# A Nanobody Against a DUF6457 Domain, Round by Round

The target is a DUF6457 domain-containing protein from Actinomycetes; the sequence shown may be one domain of it.

Target sequence: MTSDDWLARVAADLGVEPLAKTDDLLDLTREIAHSLERRFGPLTLFLLGQAVAAGGDRDVLVARLRAMLPAG

Starting nanobody, numbered sequentially along the chain: QVQLVESGGGLVQAGGSLRLSCAASGYTSSIHEQGWYRQAPGKERELVAGILTSGSITYYADSVKGRFTISRDNAKNTVYLQMNSLKPEDTAVYYCAAALSLIGSFSYWGQGTQVTVSS

The two are predicted to dock like this:
């Protein structure tokens, strides 16, 4: 198994859609780490996942979260 | 039911400006979020900008940050997109959208207005 397969295996095991456009998510975590603290990246993505599961649009919510970050 | 009507599109030279308007009518008190999307030929519709009707947050796609400004006139139930420093890459049909929830699920759409930026 290559590292590239990890996320596909996780999605299959959990019965969820595979992740698309992962670069947007990684960019968000880097911005959070820069503006606040690194530990908040994964936690924010978890909250984002809950909102998307409830019917939220991922692209909209990512853009809103980036707009909430302190200038810096 | 909510109806959205865009206006203000047209042909403009690169470096120029346009202001798009989106008038909302019908059951507008249920709207919590409004936004602008665009679609160029052969491409998927993409988010351009959004605003909560509370006015607390505006947000933008990276490609338009610093050049475009979204605003809302609460008295007129109208959302505006001020587009400055236009580039040929901004050529698209621009759609106004509205959401009845705070999770960004846009369910009402206008018919679109064409913006063409010539070099």
């Amino acid at each position: 198994m290559t590292s590239d397969d990890w996320l596909a295996r996780v999605a299959a095991d959990l019965g969820v859609e595979p992740l698309a456009k992962t670069d947007d998510l990684l960019d968000l975590t880097r911005e959070i780490a820069h503006s606040l603290e690194r530990r908040f990246g994964p936690l924010t993505l978890f909250l984002l996942g809950q909102a998307v599961a409830a019917g939220g649009d991922r692209d909209v919510l990512v853009a809103r979260l980036r707009a909430m970050l302190p200038a810096g | 039911q909510v109806q959205l009507v865009e206006s203000g599109g047209g042909l403009v030279q690169a470096g120029g400006s346009l202001r798009l308007s989106c008038a909302a009518s019908g059951y507008t008190s249920s709207i919590h979020e409004q936004g602008w999307y665009r679609q160029a030929p052969g491409k998927e519709r993409e988010l351009v900008a959004g605003i909560l009707t509370s006015g607390s947050i505006t947000y933008y796609a990276d490609s338009v940050k610093g050049r475009f400004t979204i605003s809302r006139d609460n008295a007129k139930n109208t959302v505006y997109l001020q587009m400055n420093s236009l580039k040929p890459e901004d050529t698209a049909v621009y759609y106004c959208a509205a959401a009845l929830s705070l999770i960004g699920s846009f369910s009402y759409w206008g018919q679109g207005t064409q913006v063409t930026v010539s070099s």

Every structure and every effect described here was computed by a structural model; the effects are likely, but none has been measured.

## 1. Glutamine at position 104

The first substitution put glutamine in place of Gly104, in the third binding loop, CDR3. It brought a predicted loss, so the starting design remained the running best. The model could not place either version reliably on the target, so no contact explains the result. One inference is size: glycine has no side chain, and glutamine adds a sizeable polar one where there may be little room.

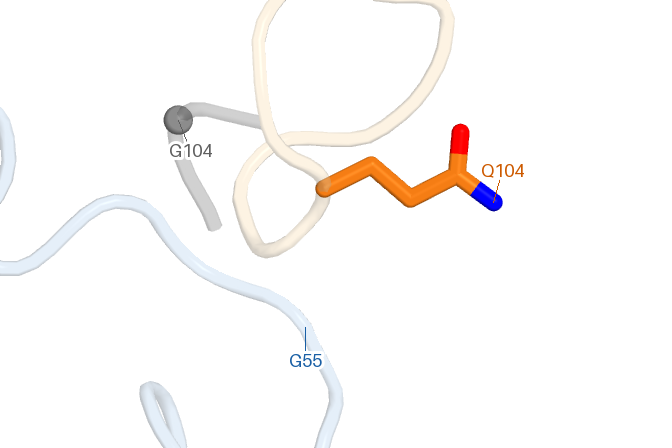
Glutamine in place of Gly104, near the target's Gly55, with the old side chain in gray, the new one in orange and the target's residue in blue. These views use one predicted model apiece and draw its polar contacts as dashes; the text counts only contacts that most of the models share.

## 2. Phenylalanine at position 102

This round placed phenylalanine in place of Leu102, also in CDR3. Computed binding was essentially unchanged, and the starting design was kept. Again there was no trustworthy placement before or after, so contacts cannot be compared. Both side chains are greasy, which may be why the exchange mattered so little.

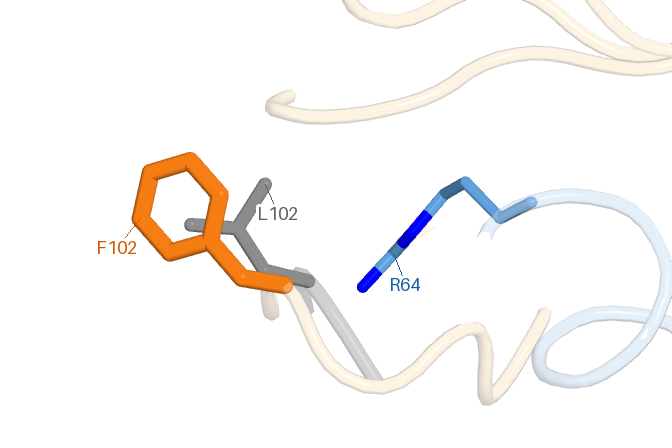
Phenylalanine in place of Leu102, with the target's Arg64.

## 3. Glutamate at position 52, leucine at 106

Two substitutions came together: glutamate in place of Leu52, in the second loop, CDR2, and leucine in place of Phe106, in CDR3. The pair was predicted to bind less well than the running best and was dropped. The model offered no dependable contacts for either position. Both changes removed greasy or aromatic surface, a plausible cost, but the round cannot say which of them mattered.

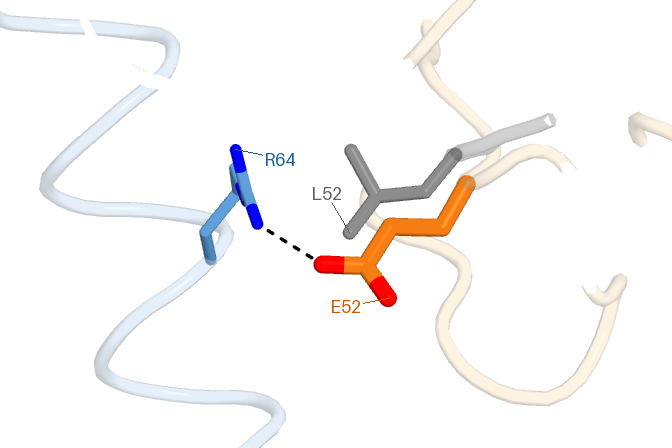
Glutamate in place of Leu52, with the target's Arg64.

## 4. Four substitutions in CDR2 and CDR3

Here glutamate stood in place of Ile57 in CDR2, while CDR3 received proline in place of Gly104, leucine in place of Ser105 and valine in place of Phe106. Computed binding went down, and the starting design stayed in place. With no reliable pose on either side of the comparison, the contacts are silent. Glutamate for isoleucine trades a greasy side chain for a charged one, and valine for phenylalanine gives up an aromatic ring; either could have hurt, but four simultaneous changes cannot be untangled.

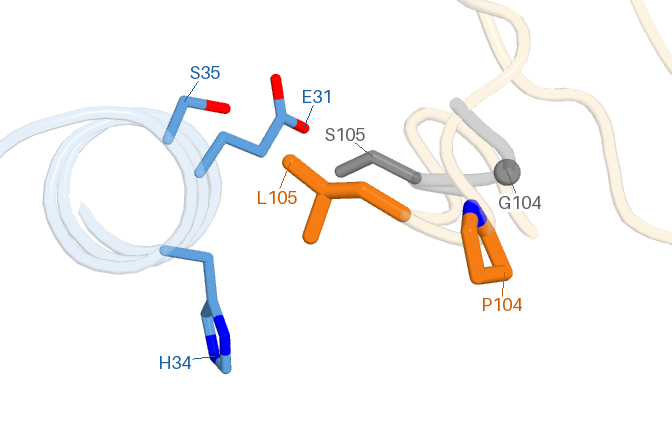
Proline in place of Gly104 and leucine in place of Ser105, with the target's Glu31, His34 and Ser35.

## 5. Aspartate at position 59

A single substitution was made in CDR2: aspartate in place of Tyr59. The result was a predicted loss against the running best, which did not change. The model gave no firm position for tyrosine or for aspartate, so what tyrosine did at the interface could not be read at this stage. The chemical change is drastic, though: a large aromatic side chain became a small, negatively charged one, and the lost aromatic surface is a reasonable suspect.

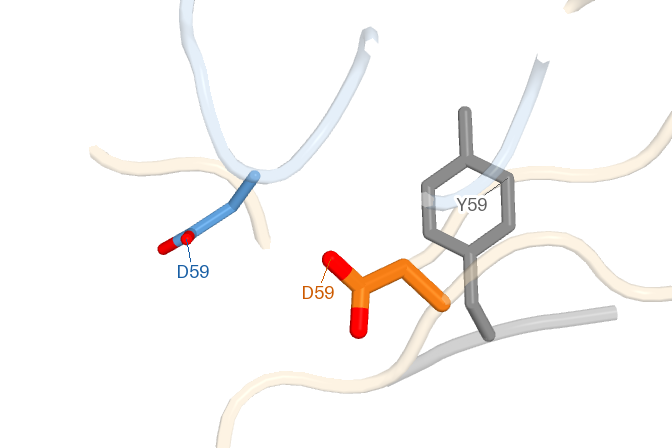
Aspartate in place of Tyr59, with the target's Asp59.

## 6. Tryptophan at position 58

Next door in CDR2, tryptophan was tried in place of Thr58. It too was expected to weaken binding, and the starting design was retained. No contact could be assigned with confidence to either residue. Tryptophan is the bulkiest of the natural side chains and threonine is small, so crowding is a fair guess.

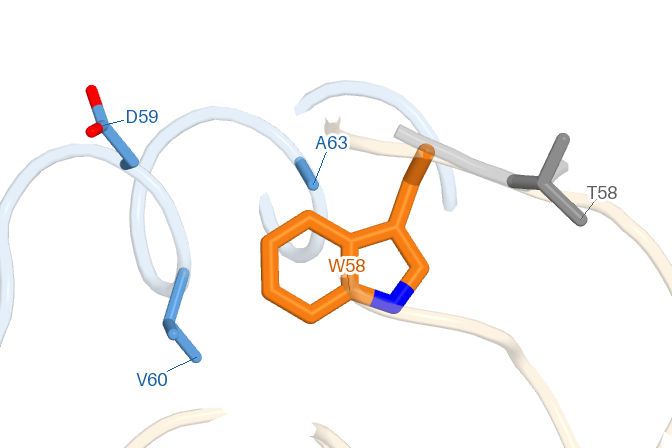
Tryptophan in place of Thr58, with the target's Asp59, Val60 and Ala63.

## 7. Histidine at position 58, glutamate at 59

The same two neighbors were changed together, with histidine in place of Thr58 and glutamate in place of Tyr59. Computed binding fell, and the pair was not carried forward. The poses were once more too uncertain to supply contacts. Glutamate, like aspartate, lacks tyrosine's aromatic ring, which may account for part of the loss, though histidine's share is unknown.

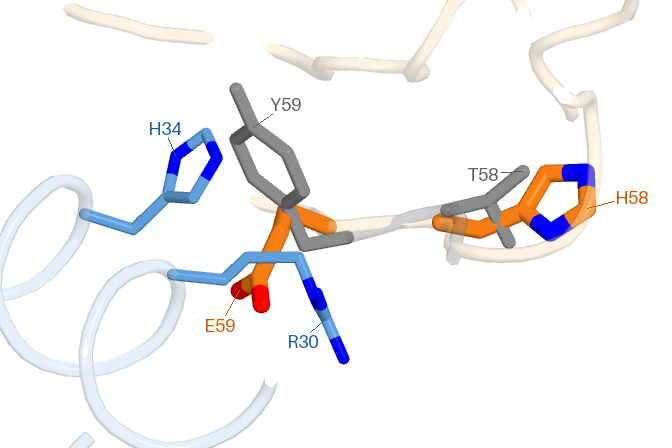
Histidine in place of Thr58 and glutamate in place of Tyr59, with the target's Arg30 and His34.

## 8. Arginine at position 105

The one substitution in this round was arginine in place of Ser105, in CDR3. It gave a large predicted gain over the starting design and became the running best. Serine had no reliably modelled contact. Arginine's side chain was placed with a hydrogen bond to the backbone of the target's Ala54, and it also lay against the target's Gly55. Length and polarity probably both help: arginine can reach across the surface and still hydrogen-bond, while serine is short.

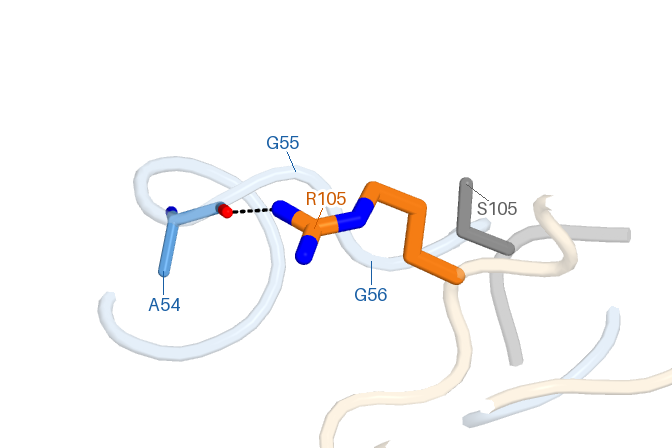
Arginine in place of Ser105, with the target's Ala54, Gly55 and Gly56.

## 9. Four substitutions, three of them in CDR2

Starting from the Arg105 design, CDR2 took glutamine in place of Leu52, serine in place of Thr58 and asparagine in place of Tyr59, and CDR3 took phenylalanine in place of Ile103. Computed binding dropped sharply, and the Arg105 design remained the running best. In that design, Leu52 lay against the target's Arg64, Tyr59 covered the target's Val60, Ala63 and Arg64, and Ile103 sat on the target's Ala54; Thr58 made only light contact with the target's Ala67. None of these contacts could be modelled with confidence afterwards. Losing greasy and aromatic surface at Leu52 and Tyr59 may have contributed, but no single change can be blamed.

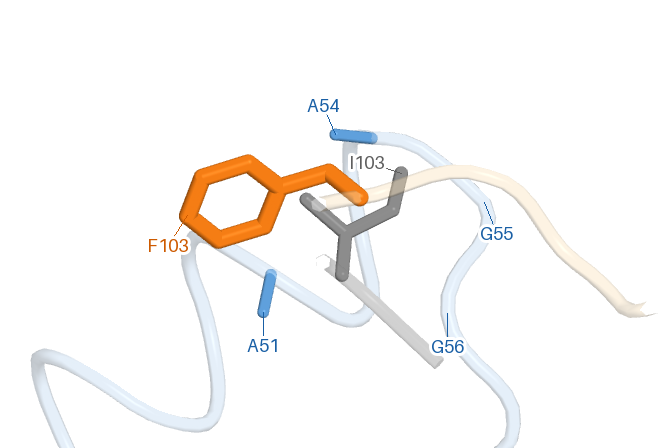
Phenylalanine in place of Ile103, with the target's Ala51, Ala54, Gly55 and Gly56.

## 10. Serine at position 55, leucine at 57

Two CDR2 substitutions were made on the Arg105 design: serine in place of the binder's Gly55 and leucine in place of Ile57. The predicted effect was negligible, and the running best stood. The binder's residue 55 had no lasting contact with the target in either form. At position 57, isoleucine rested on the target's Met68, whereas leucine rested on the target's Ala67. Leucine and isoleucine are equally greasy and the same size, which fits the flat result.

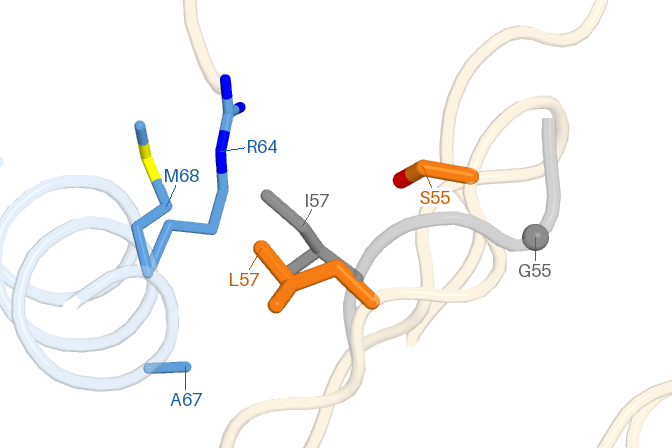
Serine in place of the binder's Gly55 and leucine in place of Ile57, with the target's Arg64, Ala67 and Met68.

## 11. Proline at position 102, aspartate at 107

Both substitutions of this round fell in CDR3: proline in place of Leu102 and aspartate in place of Ser107. Together they produced a predicted gain, and the design carrying them along with Arg105 became the running best. The contacts do not show why. The backbone of residue 102 hydrogen-bonded to the target's Arg64 before and after, and residue 107 had no steady contact in either version. The credit therefore belongs to the pair.

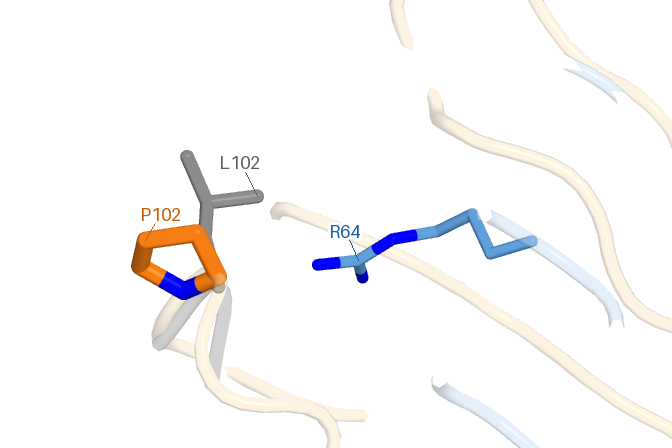
Proline in place of Leu102, with the target's Arg64.

## 12. Leucine at position 57, alone

Leucine in place of Ile57, in CDR2, was now tested by itself on the new running best. Computed binding barely moved, and isoleucine was kept. Isoleucine had lain against the target's Ala67 and Met68; leucine covered both and also the target's Arg64, while the unchanged Ile103 gained contact with the target's Gly55. These extra contacts brought no clear predicted benefit, perhaps because one greasy side chain had simply replaced another of equal size.

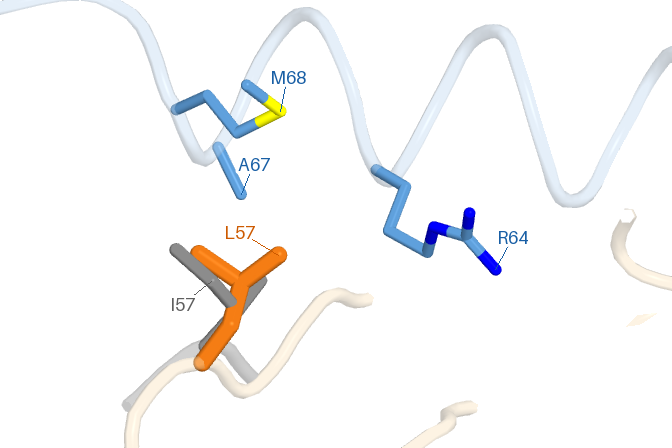
Leucine in place of Ile57, with the target's Arg64, Ala67 and Met68.

## 13. Four substitutions in CDR1 and CDR2

This round combined methionine in place of Gln34, in the first loop, CDR1, with glycine in place of Ser56, leucine in place of Ile57 and alanine in place of Thr58, all in CDR2. The set gave a predicted gain, and all four were carried forward into a new running best. The contacts again leave the gain unexplained. Positions 34 and 56 had no steady contact before or after, position 57 kept the target's Ala67 but gave up Met68, and position 58 still only grazed Ala67. Since leucine at 57 had done little alone, the other changes, or the combination, probably matter more.

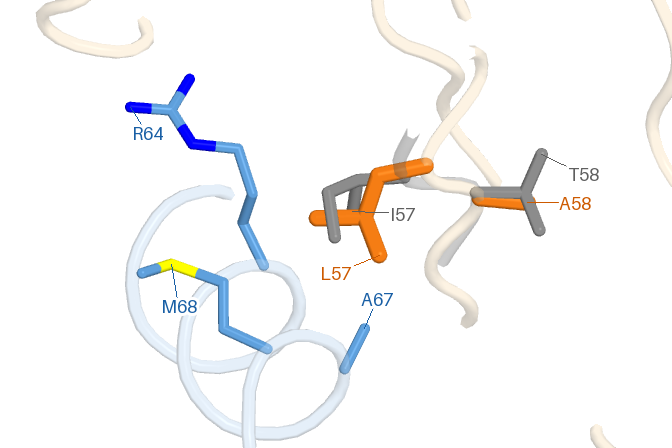
Leucine in place of Ile57 and alanine in place of Thr58, with the target's Arg64, Ala67 and Met68.

## 14. Aspartate at position 59, on the new background

Aspartate in place of Tyr59 was tried again in CDR2, this time on the improved design. It caused a large predicted loss, and Tyr59 was kept. Tyrosine had been covering the target's Val60, Ala63 and Arg64; with aspartate, the model no longer found a dependable pose. Aspartate is probably too small, and too polar beside valine and alanine, to replace that aromatic surface, even with an arginine nearby.

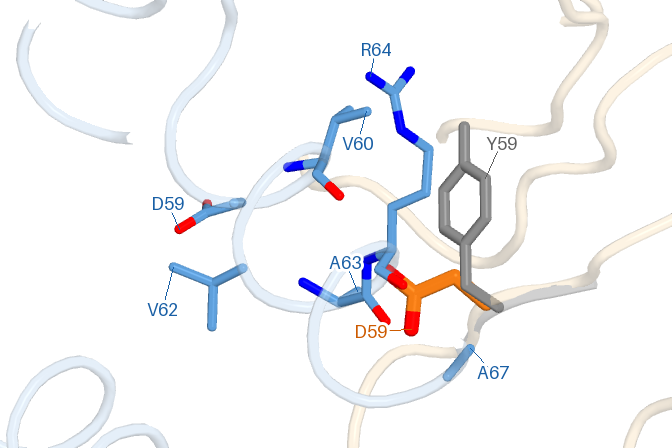
Aspartate in place of Tyr59, with the target's Asp59, Val60, Val62, Ala63, Arg64 and Ala67.

## 15. Tyrosine at position 32

In CDR1, tyrosine was placed in place of His32. Computed binding held level, so histidine stayed. Both side chains made only slight contact with the target's Arg64, and a position so lightly engaged may have little influence either way.

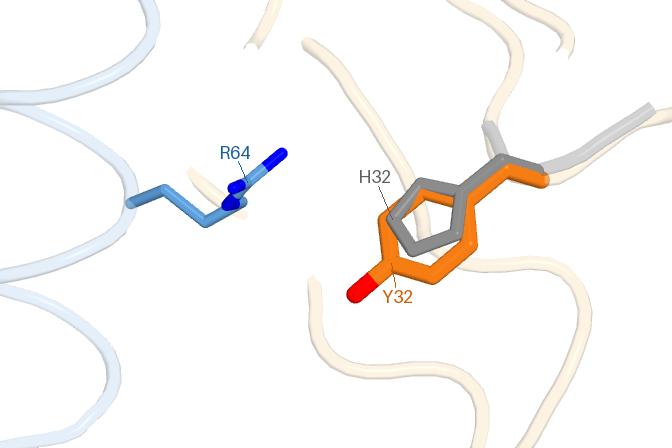
Tyrosine in place of His32, with the target's Arg64.

## 16. Four substitutions across the three loops

Proline in place of Glu33 in CDR1, phenylalanine in place of Leu57 in CDR2, and valine in place of Pro102 and arginine in place of Phe106 in CDR3 were introduced together. Computed binding went down steeply, and the running best was unchanged. There, Glu33 had formed a salt bridge with the target's Arg64, Leu57 had rested on Ala67, the backbone of Pro102 had hydrogen-bonded to Arg64, and Phe106 had covered Val60. No reliable contact remained at any of the four. Uncharged proline cannot form the salt bridge, one likely cost among several that this round cannot separate.

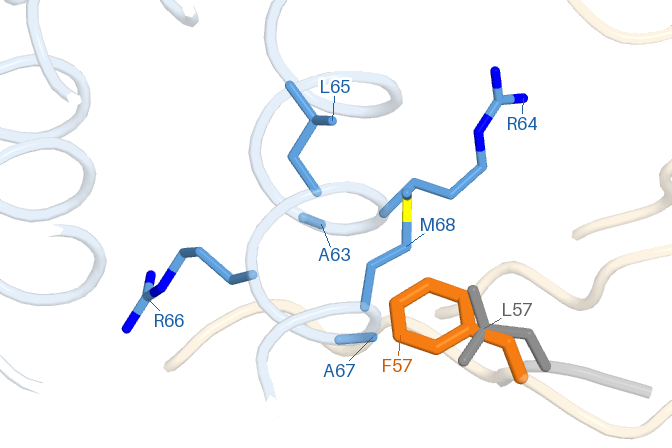
Phenylalanine in place of Leu57, with the target's Ala63, Arg64, Leu65, Arg66, Ala67 and Met68.

## The best design and what this target wants

The best design overall is the one from round 13, with a large predicted gain over the start and a moderately confident modelled interface.

Final nanobody: QVQLVESGGGLVQAGGSLRLSCAASGYTSSIHEMGWYRQAPGKERELVAGILTSGGLAYYADSVKGRFTISRDNAKNTVYLQMNSLKPEDTAVYYCAAALSPIGRFDYWGQGTQVTVSS

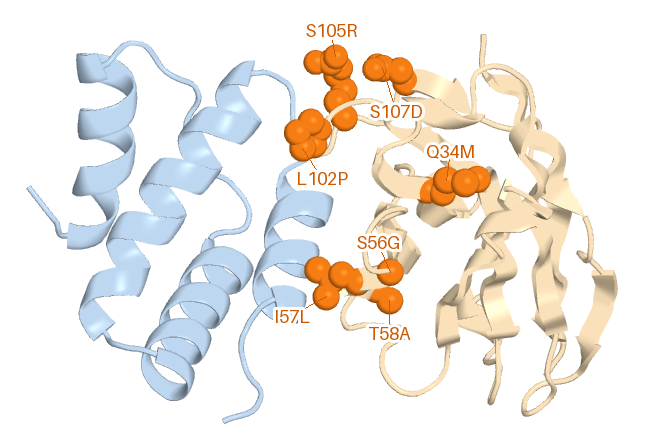
The whole final complex, with the target in pale blue, the binder in pale orange and the side chains that differ from the start as orange spheres.

The predictions favor a binder that covers the greasy patch around the target's Val60, Ala63 and Ala67 while meeting its arginines and its Ala54–Asp57 loop region with polar groups.

Tyr59 is the clearest anchor: aspartate alone cost predicted binding on two backgrounds, and glutamate and asparagine appeared only in losing combinations. Keep a large aromatic there. Phe106 and Leu47 also cover Val60; replacements of Phe106 appeared only in losing sets, so its importance is likely rather than isolated. Position 57 accepts leucine or isoleucine, while glutamate and phenylalanine there were tried only in sets that lost. Position 58 seems to want something small, since tryptophan alone was unfavorable.

Toward the loop, position 105 rewards a long side chain that can hydrogen-bond, and arginine there gave the clearest single gain. Gly104 is best left alone: its backbone hydrogen-bonds with the target's Asp57, and glutamine was unfavorable. Ile103 fits against Ala54, Gly55 and Gly56. At position 102 the backbone makes the contact with Arg64, so the side chain may matter less, though valine was tried only in a losing set.

For charge, Glu33 pairs with the target's Arg64 and Asp62 with Arg66, but acidic residues are not welcome everywhere, as position 59 shows. The binder's Lys65 sits near Arg66, a like-charge pairing that was never tested and is best not repeated. Above all, avoid giving up aromatic or greasy surface over the Val60 patch in exchange for small or charged side chains.